The MoaF-like domain-containing protein from Leisingera posed a problem of mixed chemistry. Its strands placed aromatic and aliphatic side chains among charged groups of both signs, and the adjoining loops were rich in aspartate. An antibody Fv had to cover the nonpolar surface without stranding charges away from water or a partner.

Target sequence: MFKPALLSAALLAAAVAVPDPANAADQDTSWSAELSAINDVTGKSFEYAVSGYRIRMDFIAPDRIRWTRVEAPDGTAGTSGEEEIVHTDLRPGVFVVAFTEADGNVVDVFDIQRNRLFVNYITNDGTRFHSETVIEDVSQ

Starting Fv: VH: QVQLVQSGAEVKKPGSSVKVSCKASGGTVSFHIDHWVRQAPGQGLEWIGRIELVLDDRNYNQKFKGRATITADKSTSTAYMELSSLRSEDTAVYYCARMWISRLDSLFYWGQGTLVTVSS VL: QIQLTQSPSSLSASVGDRVTITCSASSSVMALYWYQQKPGKAPKAWIYYRWMQIKGVPSRFSGSGSGTDYTLTISSLQPEDFATYYCQQYDDDLWTFGGGTKVEIK

The two are predicted to dock like this:
Amino acid sequence: MFKPALLSAALLAAAVAVPDPANAADQDTSWSAELSAINDVTGKSFEYAVSGYRIRMDFIAPDRIRWTRVEAPDGTAGTSGEEEIVHTDLRPGVFVVAFTEADGNVVDVFDIQRNRLFVNYITNDGTRFHSETVIEDVSQ
Amino acid sequence: QVQLVQSGAEVKKPGSSVKVSCKASGGTVSFHIDHWVRQAPGQGLEWIGRIELVLDDRNYNQKFKGRATITADKSTSTAYMELSSLRSEDTAVYYCARMWISRLDSLFYWGQGTLVTVSS
Amino acid sequence: QIQLTQSPSSLSASVGDRVTITCSASSSVMALYWYQQKPGKAPKAWIYYRWMQIKGVPSRFSGSGSGTDYTLTISSLQPEDFATYYCQQYDDDLWTFGGGTKVEIK
């Protein structure tokens, strides 16, 4: 689940014993690597409701998700797809998931510490959809 | 441009059957769900049923259960609706509507309609 | 199965009038769609109630409501708005349409 590239005893000592976390370039690099490990949700699954759909999102690899319409108001429940994603870390428990769908682009912000998801979908013709919803961790 | 093209108008006798086709043309858009809707002269819209093209999963309006059969041929991007034991009240324009599905968006395309007239 | 009741069944109004059409569901629905249909043409999806309007729909059209009660509003009626409007919802893999509202321009 975590990236082991920074699991050395030196990394642990730096994380615990950092006497001044501000303005250090090495600390910024170490923090980015730690942040990536903390925010690695590979193998986890989340459910949420948006616009009458209930969606399950499975993080099947660091760069890949599977979505499923668990409930759908238009008779499309059970439909699924896989997407190649870009994962961008913002802070512990907060990250962006971006991917292209058939008619637009998705930029979702996950705040898993507060169980929130901020959905942003911009269609190819420029229509914008925004929503905030509660997520539920449904991992096994 | 993607279009749904339906088969031509039909005149049928009571007790017979009709099979209306709906084919995607003008594009490469994959369709997942084909819905069928009819409209009798001067009346509103009435849903007949649908088929999910990949899973071959079907649902019908209870009013048409036993008379309507919806099928699809994925290789030609064509869906079919067959209505049996026709009566004069089945005279209507029959529409296909097809959905393309992503996580949160569904694109709808409608066929031009097929008039089915049931008369002696 | 959910029933949708539209009101009124028809109306006549002048250009520039504010027009409101209602759709009441027999039980709570998550989302409701509006369709416009002109004579001799297939229906067109017109308003997604909750999160998107269809491209090419004039801004004078808006949808509102939740639960069982929904409205379609035309803020300033235009001659090209002559049509029949239908509400529609999904329930457990079933589509349901309202009975329609015919809008005529005086």
């Amino acid at each position: 689940m975590f990236k082991p590239a920074l699991l050395s005893a030196a990394l642990l000592a730096a994380a615990v014993a950092v006497p001044d976390p501000a303005n250090a370039a090495d600390q910024d690099t170490s923090w980015s690597a730690e942040l990536s490990a903390i925010n690695d949700v590979t193998g986890k699954s989340f459910e949420y409701a948006v616009s009458g759909y209930r969606i399950r999102m499975d993080f099947i690899a660091p760069d890949r998700i599977r979505w499923t319409r668990v409930e759908a108001p238009d008779g499309t429940a059970g439909t699924s797809g896989e997407e190649e994603i870009v994962h961008t870390d913002l802070r512990p428990g907060v990250f962006v998931v971006a991917f292209t769908e058939a008619d637009g682009n998705v930029v979702d912000v996950f705040d898993i510490q507060r169980n929130r998801l901020f959905v942003n979908y911009i269609t190819n013709d420029g229509t914008r959809f925004h929503s905030e919803t509660v997520i539920e961790d449904v991992s096994q | 441009q993607v279009q749904l093209v339906q088969s031509g108008a039909e005149v049928k006798k009571p007790g017979s059957s009709v099979k209306v086709s709906c084919k995607a043309s003008g594009g490469t858009v994959s369709f997942h769900i084909d819905h069928w809707v009819r409209q009798a002269p001067g009346q509103g819209l009435e849903w007949i049923g649908r088929i999910e093209l990949v899973l071959d999963d079907r649902n019908y309006n209870q009013k048409f259960k036993g008379r309507a059969t919806i099928t699809a041929d994925k290789s030609t991007s064509t869906a079919y609706m067959e209505l049996s034991s026709l009566r004069s009240e089945d005279t209507a324009v029959y529409y296909c509507a097809r959905m393309w599905i992503s996580r949160l968006d569904s694109l709808f395309y409608w066929g031009q309609g097929t008039l089915v007239t049931v008369s002696s | 199965q959910i029933q949708l009741t539209q009101s009124p069944s028809s109306l006549s109004a002048s250009v520039g009038d504010r027009v409101t059409i209602t759709c009441s569901a027999s039980s709570s629905v998550m989302a409701l769609y509006w369709y416009q249909q002109k004579p001799g043409k297939a229906p067109k999806a017109w308003i997604y109630y909750r999160w998107m309007q269809i491209k090419g729909v004039p801004s004078r059209f808006s949808g509102s409501g939740s639960g069982t009660d929904y409205t379609l509003t035309i803020s300033s009626l235009q001659p090209e708005d002559f049509a029949t409007y239908y509400c529609q919802q999904y329930d457990d893999d079933l589509w349901t349409f309202g009975g329609g509202t015919k809008v005529e321009i005086k």

All structures and binding outcomes described here were computed, and none came from an assay. Antibody residues are marked VH or VL and numbered sequentially along each chain; unmarked residues belong to the target. Each step was made on, and compared with, the best design so far, called the baseline.

## Step 1: VH 103 and 106, VL 90

VH Arg103 to Ser, VH Ser106 to Asn and VL Tyr90 to Leu were together predicted to weaken binding. In the baseline, VH Arg103 reached from CDR-H3 across Ile55, Met57 and Trp67, forming a hydrogen bond to Tyr48 and a salt bridge to Asp108. VH Ser106 hydrogen-bonded to Arg69, and VL Tyr90 rested against Asp74. The variant could not be placed reliably, but serine's lack of reach and charge was a plausible cost.

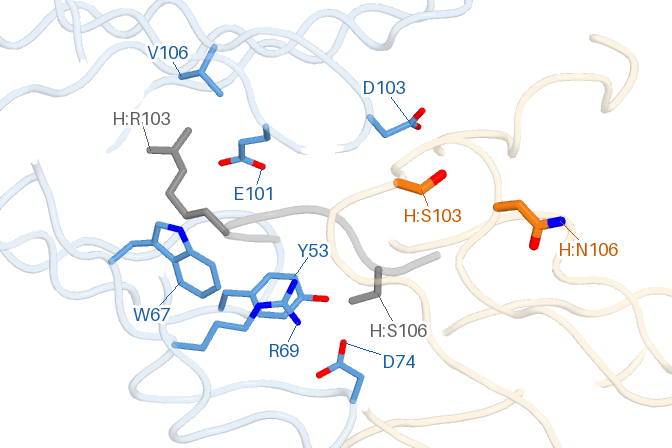
VH Arg103 to Ser and VH Ser106 to Asn, overlaid on the baseline pose near Trp67, Arg69 and Asp74, with old side chains gray, new ones orange and target residues blue. Here and below, any dashes link polar atoms that lie close in one sampled model; only those that persist from model to model count as bonds in the text.

## Step 2: VH 100 and 102, VL 90

With VH Trp100 to His, VH Ser102 to Ile and VL Tyr90 to His, the modelled interaction got weaker. VH Trp100 had covered Ala102, and VH Ser102 had hydrogen-bonded to Glu101. Isoleucine offered no hydroxyl and the histidines less surface, although no dependable pose showed which loss mattered.

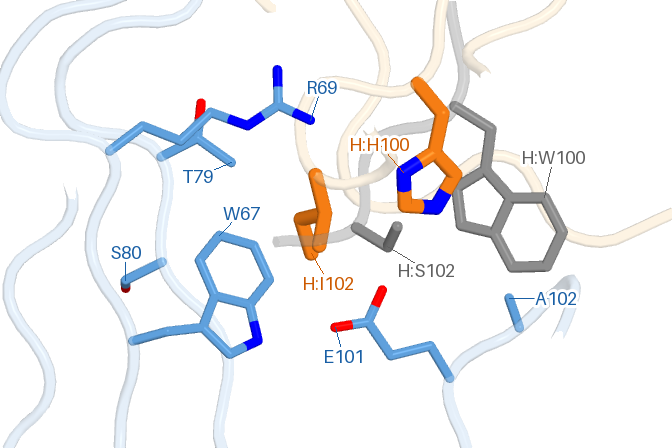
VH Ser102 to Ile and VH Trp100 to His, overlaid on the baseline pose near Arg69, Glu101 and Ala102.

## Step 3: VH 50, 104 and 106

A variant combining VH Arg50 to Tyr, VH Leu104 to Glu and VH Ser106 to Ile was predicted to bind worse. VH Arg50 had made no steady contact, whereas VH Leu104 had lain against Val50 and Ile55. The new geometry was uncertain, but a carboxylate would be costly to bury on that nonpolar patch, and isoleucine could not reproduce the serine's bond to Arg69.

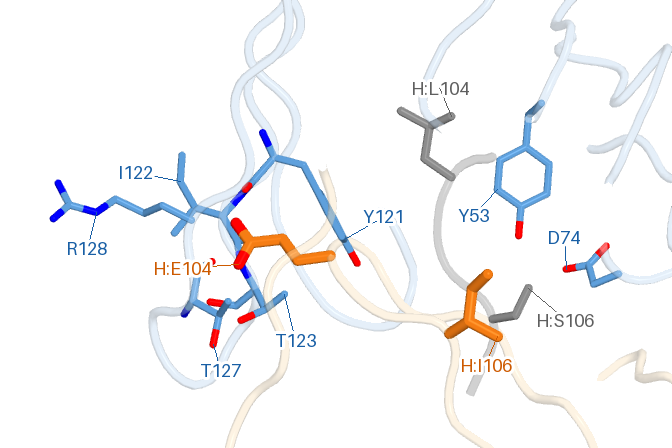
VH Leu104 to Glu and VH Ser106 to Ile, overlaid on the baseline pose with Tyr53, Asp74 and Tyr121.

## Step 4: VH 104

VH Leu104 to Val alone was predicted to be damaging. Valine kept the hydrophobic character but was shorter and branched nearer the backbone. It may have fallen short of Val50 and Ile55, though the model settled on no clear arrangement.

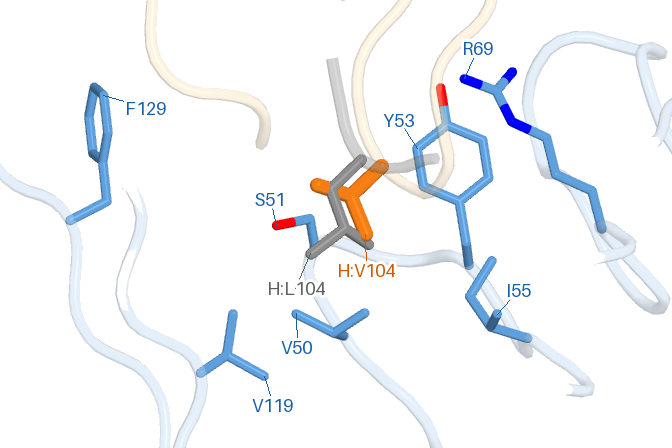
VH Leu104 to Val beside Val50, Tyr53 and Ile55.

## Step 5: VL 30, 33 and 91

Predicted binding weakened after VL Met30 to Phe, VL Tyr33 to His and VL Asp91 to Glu. None of the original residues had touched the target steadily, and the variant's placement was unresolved, so contacts did not explain the result.

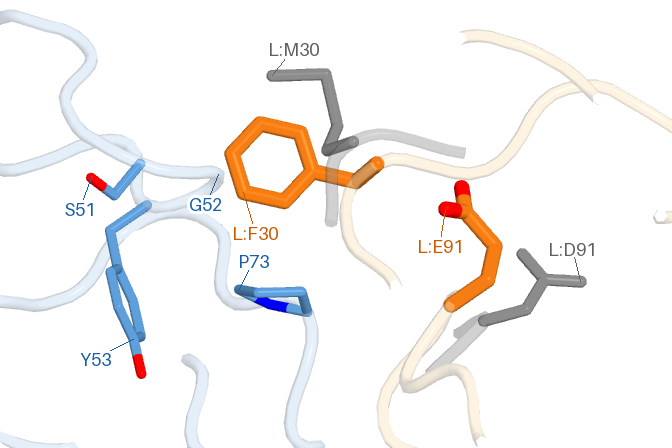
VL Met30 to Phe and VL Asp91 to Glu, overlaid on the baseline pose with Ser51, Tyr53 and Pro73.

## Step 6: VL 31, 52 and 90

VL Ala31 to Asn, VL Met52 to Tyr and VL Tyr90 to Trp were jointly predicted to be damaging. VL Ala31 had only grazed Pro73, as VL Met52 had Thr123 and Phe129. Every replacement was larger, so crowding was possible, but no trustworthy pose confirmed it. The starting design remained the baseline.

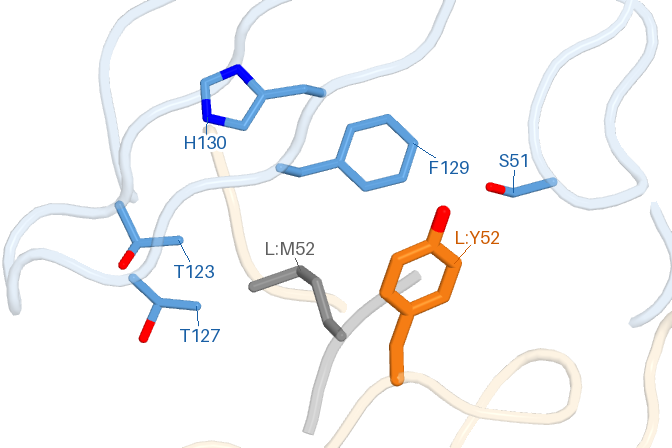
VL Met52 to Tyr, overlaid on the baseline pose near Thr123, Thr127 and Phe129.

## Step 7: VH 50 and 105, VL 90

With VH Arg50 to Lys, VH Asp105 to Asn and VL Tyr90 to Pro, the modelled interaction got stronger. VH Asp105 had sat near the like charge of Asp103, and the neutral amide now hydrogen-bonded to that residue. VL Pro90 kept the contact with Asp74, which VL Tyr33 joined, while VH Lys50 made no steady contact. VH Ser102 lost its bond to Glu101. The gain could not be assigned to one substitution, and all three entered the baseline.

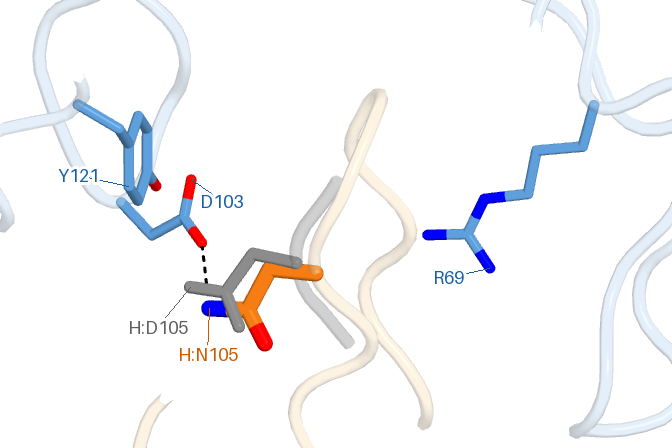
VH Asp105 to Asn beside Arg69, Asp103 and Tyr121.

## Step 8: VL 90

The reversion VL Pro90 to Tyr was predicted to weaken binding. Proline had lain against Asp74, whereas the tyrosine variant found no reliable position. In this background, the rigid proline may have held CDR-L3 in a more suitable shape, and it was retained.

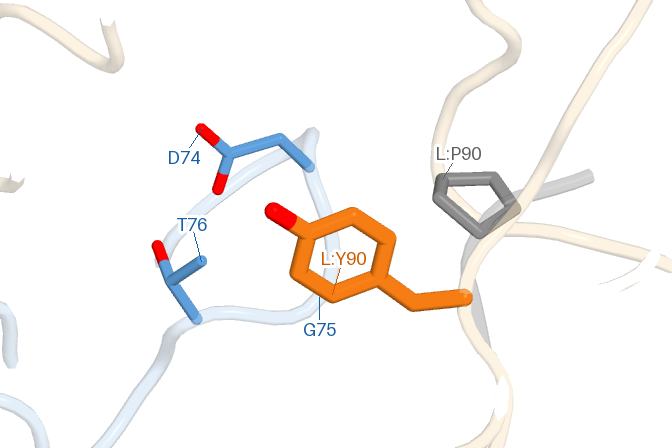
VL Pro90 to Tyr beside Asp74, Gly75 and Thr76.

## Step 9: VH 105, 106 and 107

VH Asn105 to Asp, VH Ser106 to Gly and VH Leu107 to Val gave a design predicted to bind worse. In the baseline, VH Ser106 hydrogen-bonded to Arg69 and Asp74, while VH Asn105 and VH Leu107 met Asp103. Lost contacts or a looser CDR-H3 could have contributed, but the variant's structure was too uncertain to tell.

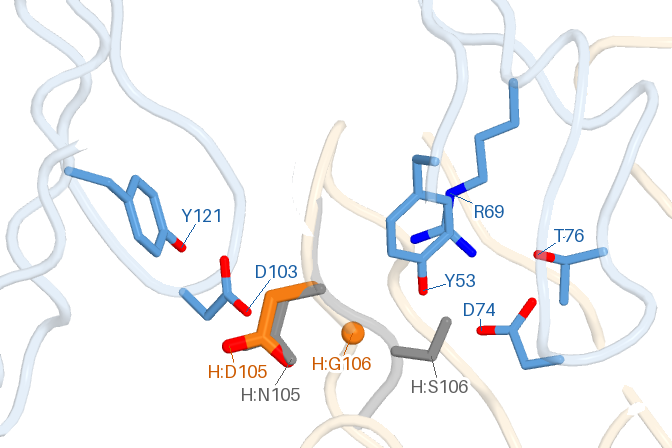
VH Asn105 to Asp and VH Ser106 to Gly near Arg69, Asp74 and Asp103.

## Step 10: VH 31, 102 and 103

VH Phe31 to Val, VH Ser102 to Glu and VH Arg103 to Glu were predicted to be severely damaging. VH Phe31 had merely brushed Ser80, but the other substitutions put carboxylates at positions that had engaged Glu101 and Asp108. No credible pose emerged, and charge repulsion was a likely reason.

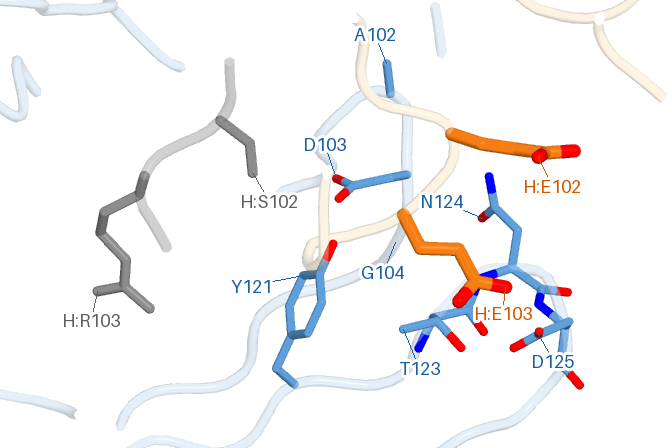
VH Arg103 to Glu and VH Ser102 to Glu, overlaid on the baseline pose with Asp103, Tyr121 and Asp125.

## Step 11: VH 105

On its own, VH Asn105 to Asp was predicted to be advantageous, and it joined the baseline. Aspartate again lay close to Asp103, but it now hydrogen-bonded to Tyr121 and added a backbone-mediated bond with Glu101. VH Ser102 bonded to Glu101 and the backbone of Ala102, and VH Arg103 gained a salt bridge to Glu101, although VH Ser106 lost its bond to Asp74.

This wider network apparently outweighed the repulsion. The result also suggested that the gain in step 7 and the loss in step 9 had come from the accompanying substitutions.

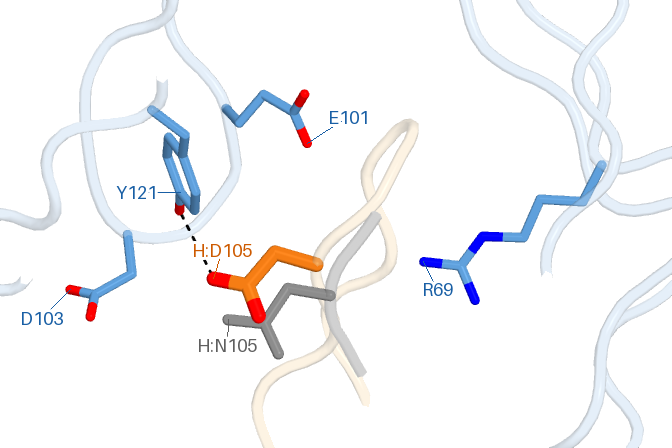
VH Asn105 to Asp among Arg69, Glu101, Asp103 and Tyr121.

## Step 12: VH 106, VL 51 and 90

VH Ser106 to Leu, VL Trp51 to Ile and VL Pro90 to Tyr were predicted to strengthen binding greatly, and all were carried forward. VH Leu106 exchanged the hydrogen bond to Arg69 for packing against Asp74. In CDR-L2, VL Trp51 had contacted Ser51 and Tyr53, and the smaller isoleucine engaged Phe129 as well. VL Tyr90 settled against Gly75 and Thr76, on a loop that proline had only skimmed.

Elsewhere, VH Trp100 met Ala102, VL Met52 met Thr123, and VL Tyr33 bonded to the backbone of Asp74. VH Arg103 lost its Phe99 contact and Glu101 salt bridge, and VH Ser102 its bond to Ala102. A better overall fit probably repaid these losses. VL Tyr90, unfavorable in step 8, either suited its new surroundings or was offset by the other substitutions.

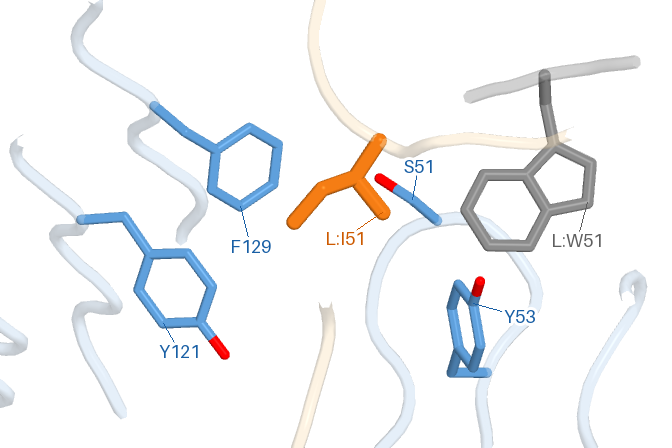
VL Trp51 to Ile near Ser51, Tyr53 and Phe129, with the earlier binder overlaid on the new pose.

## Step 13: VH 102 and 103, VL 51

After VH Ser102 to Leu, VH Arg103 to Gly and VL Ile51 to Ser, the modelled interaction became far weaker. The variant, which could not be positioned with confidence, lacked the hydroxyl that had bonded to Glu101, the arginine that had paired with Asp108, and the hydrocarbon that had met Tyr53 and Phe129. Any of these losses could have contributed.

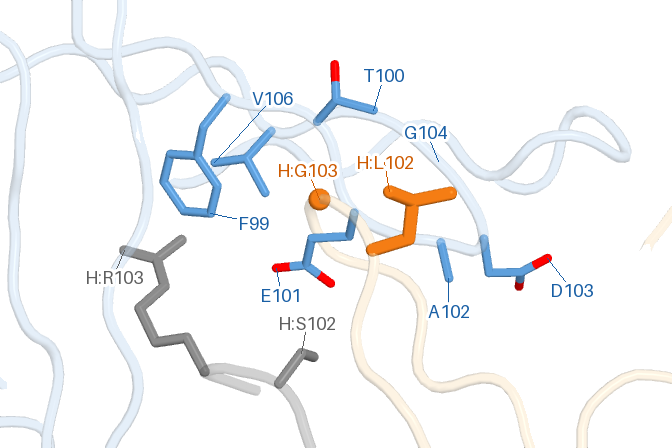
VH Arg103 to Gly and VH Ser102 to Leu, overlaid on the baseline pose with Phe99, Glu101 and Val106.

## Step 14: VL 51

The variant carrying only VL Ile51 to Ser was predicted to bind far worse. Its pose was uncertain, but a small polar side chain probably could not replace isoleucine against the rings of Tyr53 and Phe129. A large predicted loss thus required no change to CDR-H3.

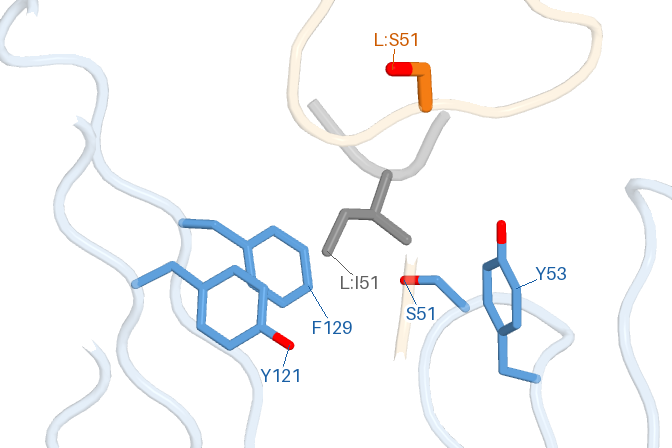
VL Ile51 to Ser, overlaid on the baseline pose near Ser51, Tyr53 and Phe129.

## What the site asked of a binder

The best design came from step 12 and was predicted to bind far better than the start, with a confidently modelled interface. Its net substitutions were VH Arg50 to Lys, VH Ser106 to Leu and VL Trp51 to Ile.

Final Fv: VH: QVQLVQSGAEVKKPGSSVKVSCKASGGTVSFHIDHWVRQAPGQGLEWIGKIELVLDDRNYNQKFKGRATITADKSTSTAYMELSSLRSEDTAVYYCARMWISRLDLLFYWGQGTLVTVSS VL: QIQLTQSPSSLSASVGDRVTITCSASSSVMALYWYQQKPGKAPKAWIYYRIMQIKGVPSRFSGSGSGTDYTLTISSLQPEDFATYYCQQYDDDLWTFGGGTKVEIK

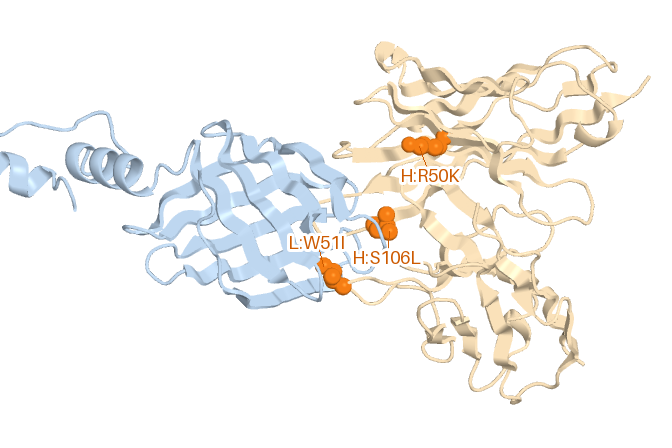
The final complex, with the target pale blue, the binder pale orange and side chains that differ from the start as orange spheres.

The predictions favored a CDR-H3 that matched the site's mixed chemistry: a small hydroxyl at VH 102 for Glu101, arginine at VH 103 to cross nonpolar surface and pair with Asp108, leucine at VH 104 for Val50, Tyr53 and Ile55, and aspartate over asparagine at VH 105. They also favored a compact hydrophobic residue at VL 51, with VH Leu106, VL Tyr33 and VL Tyr90 lining the loop from Asp74 to Thr76. Single substitutions supported the choices at VH 104, VH 105 and VL 51, while the others rested on contacts and combined changes.

They disfavored acidic residues at VH 102 to 104, shorter side chains at VH 103 or 104, and serine at VL 51.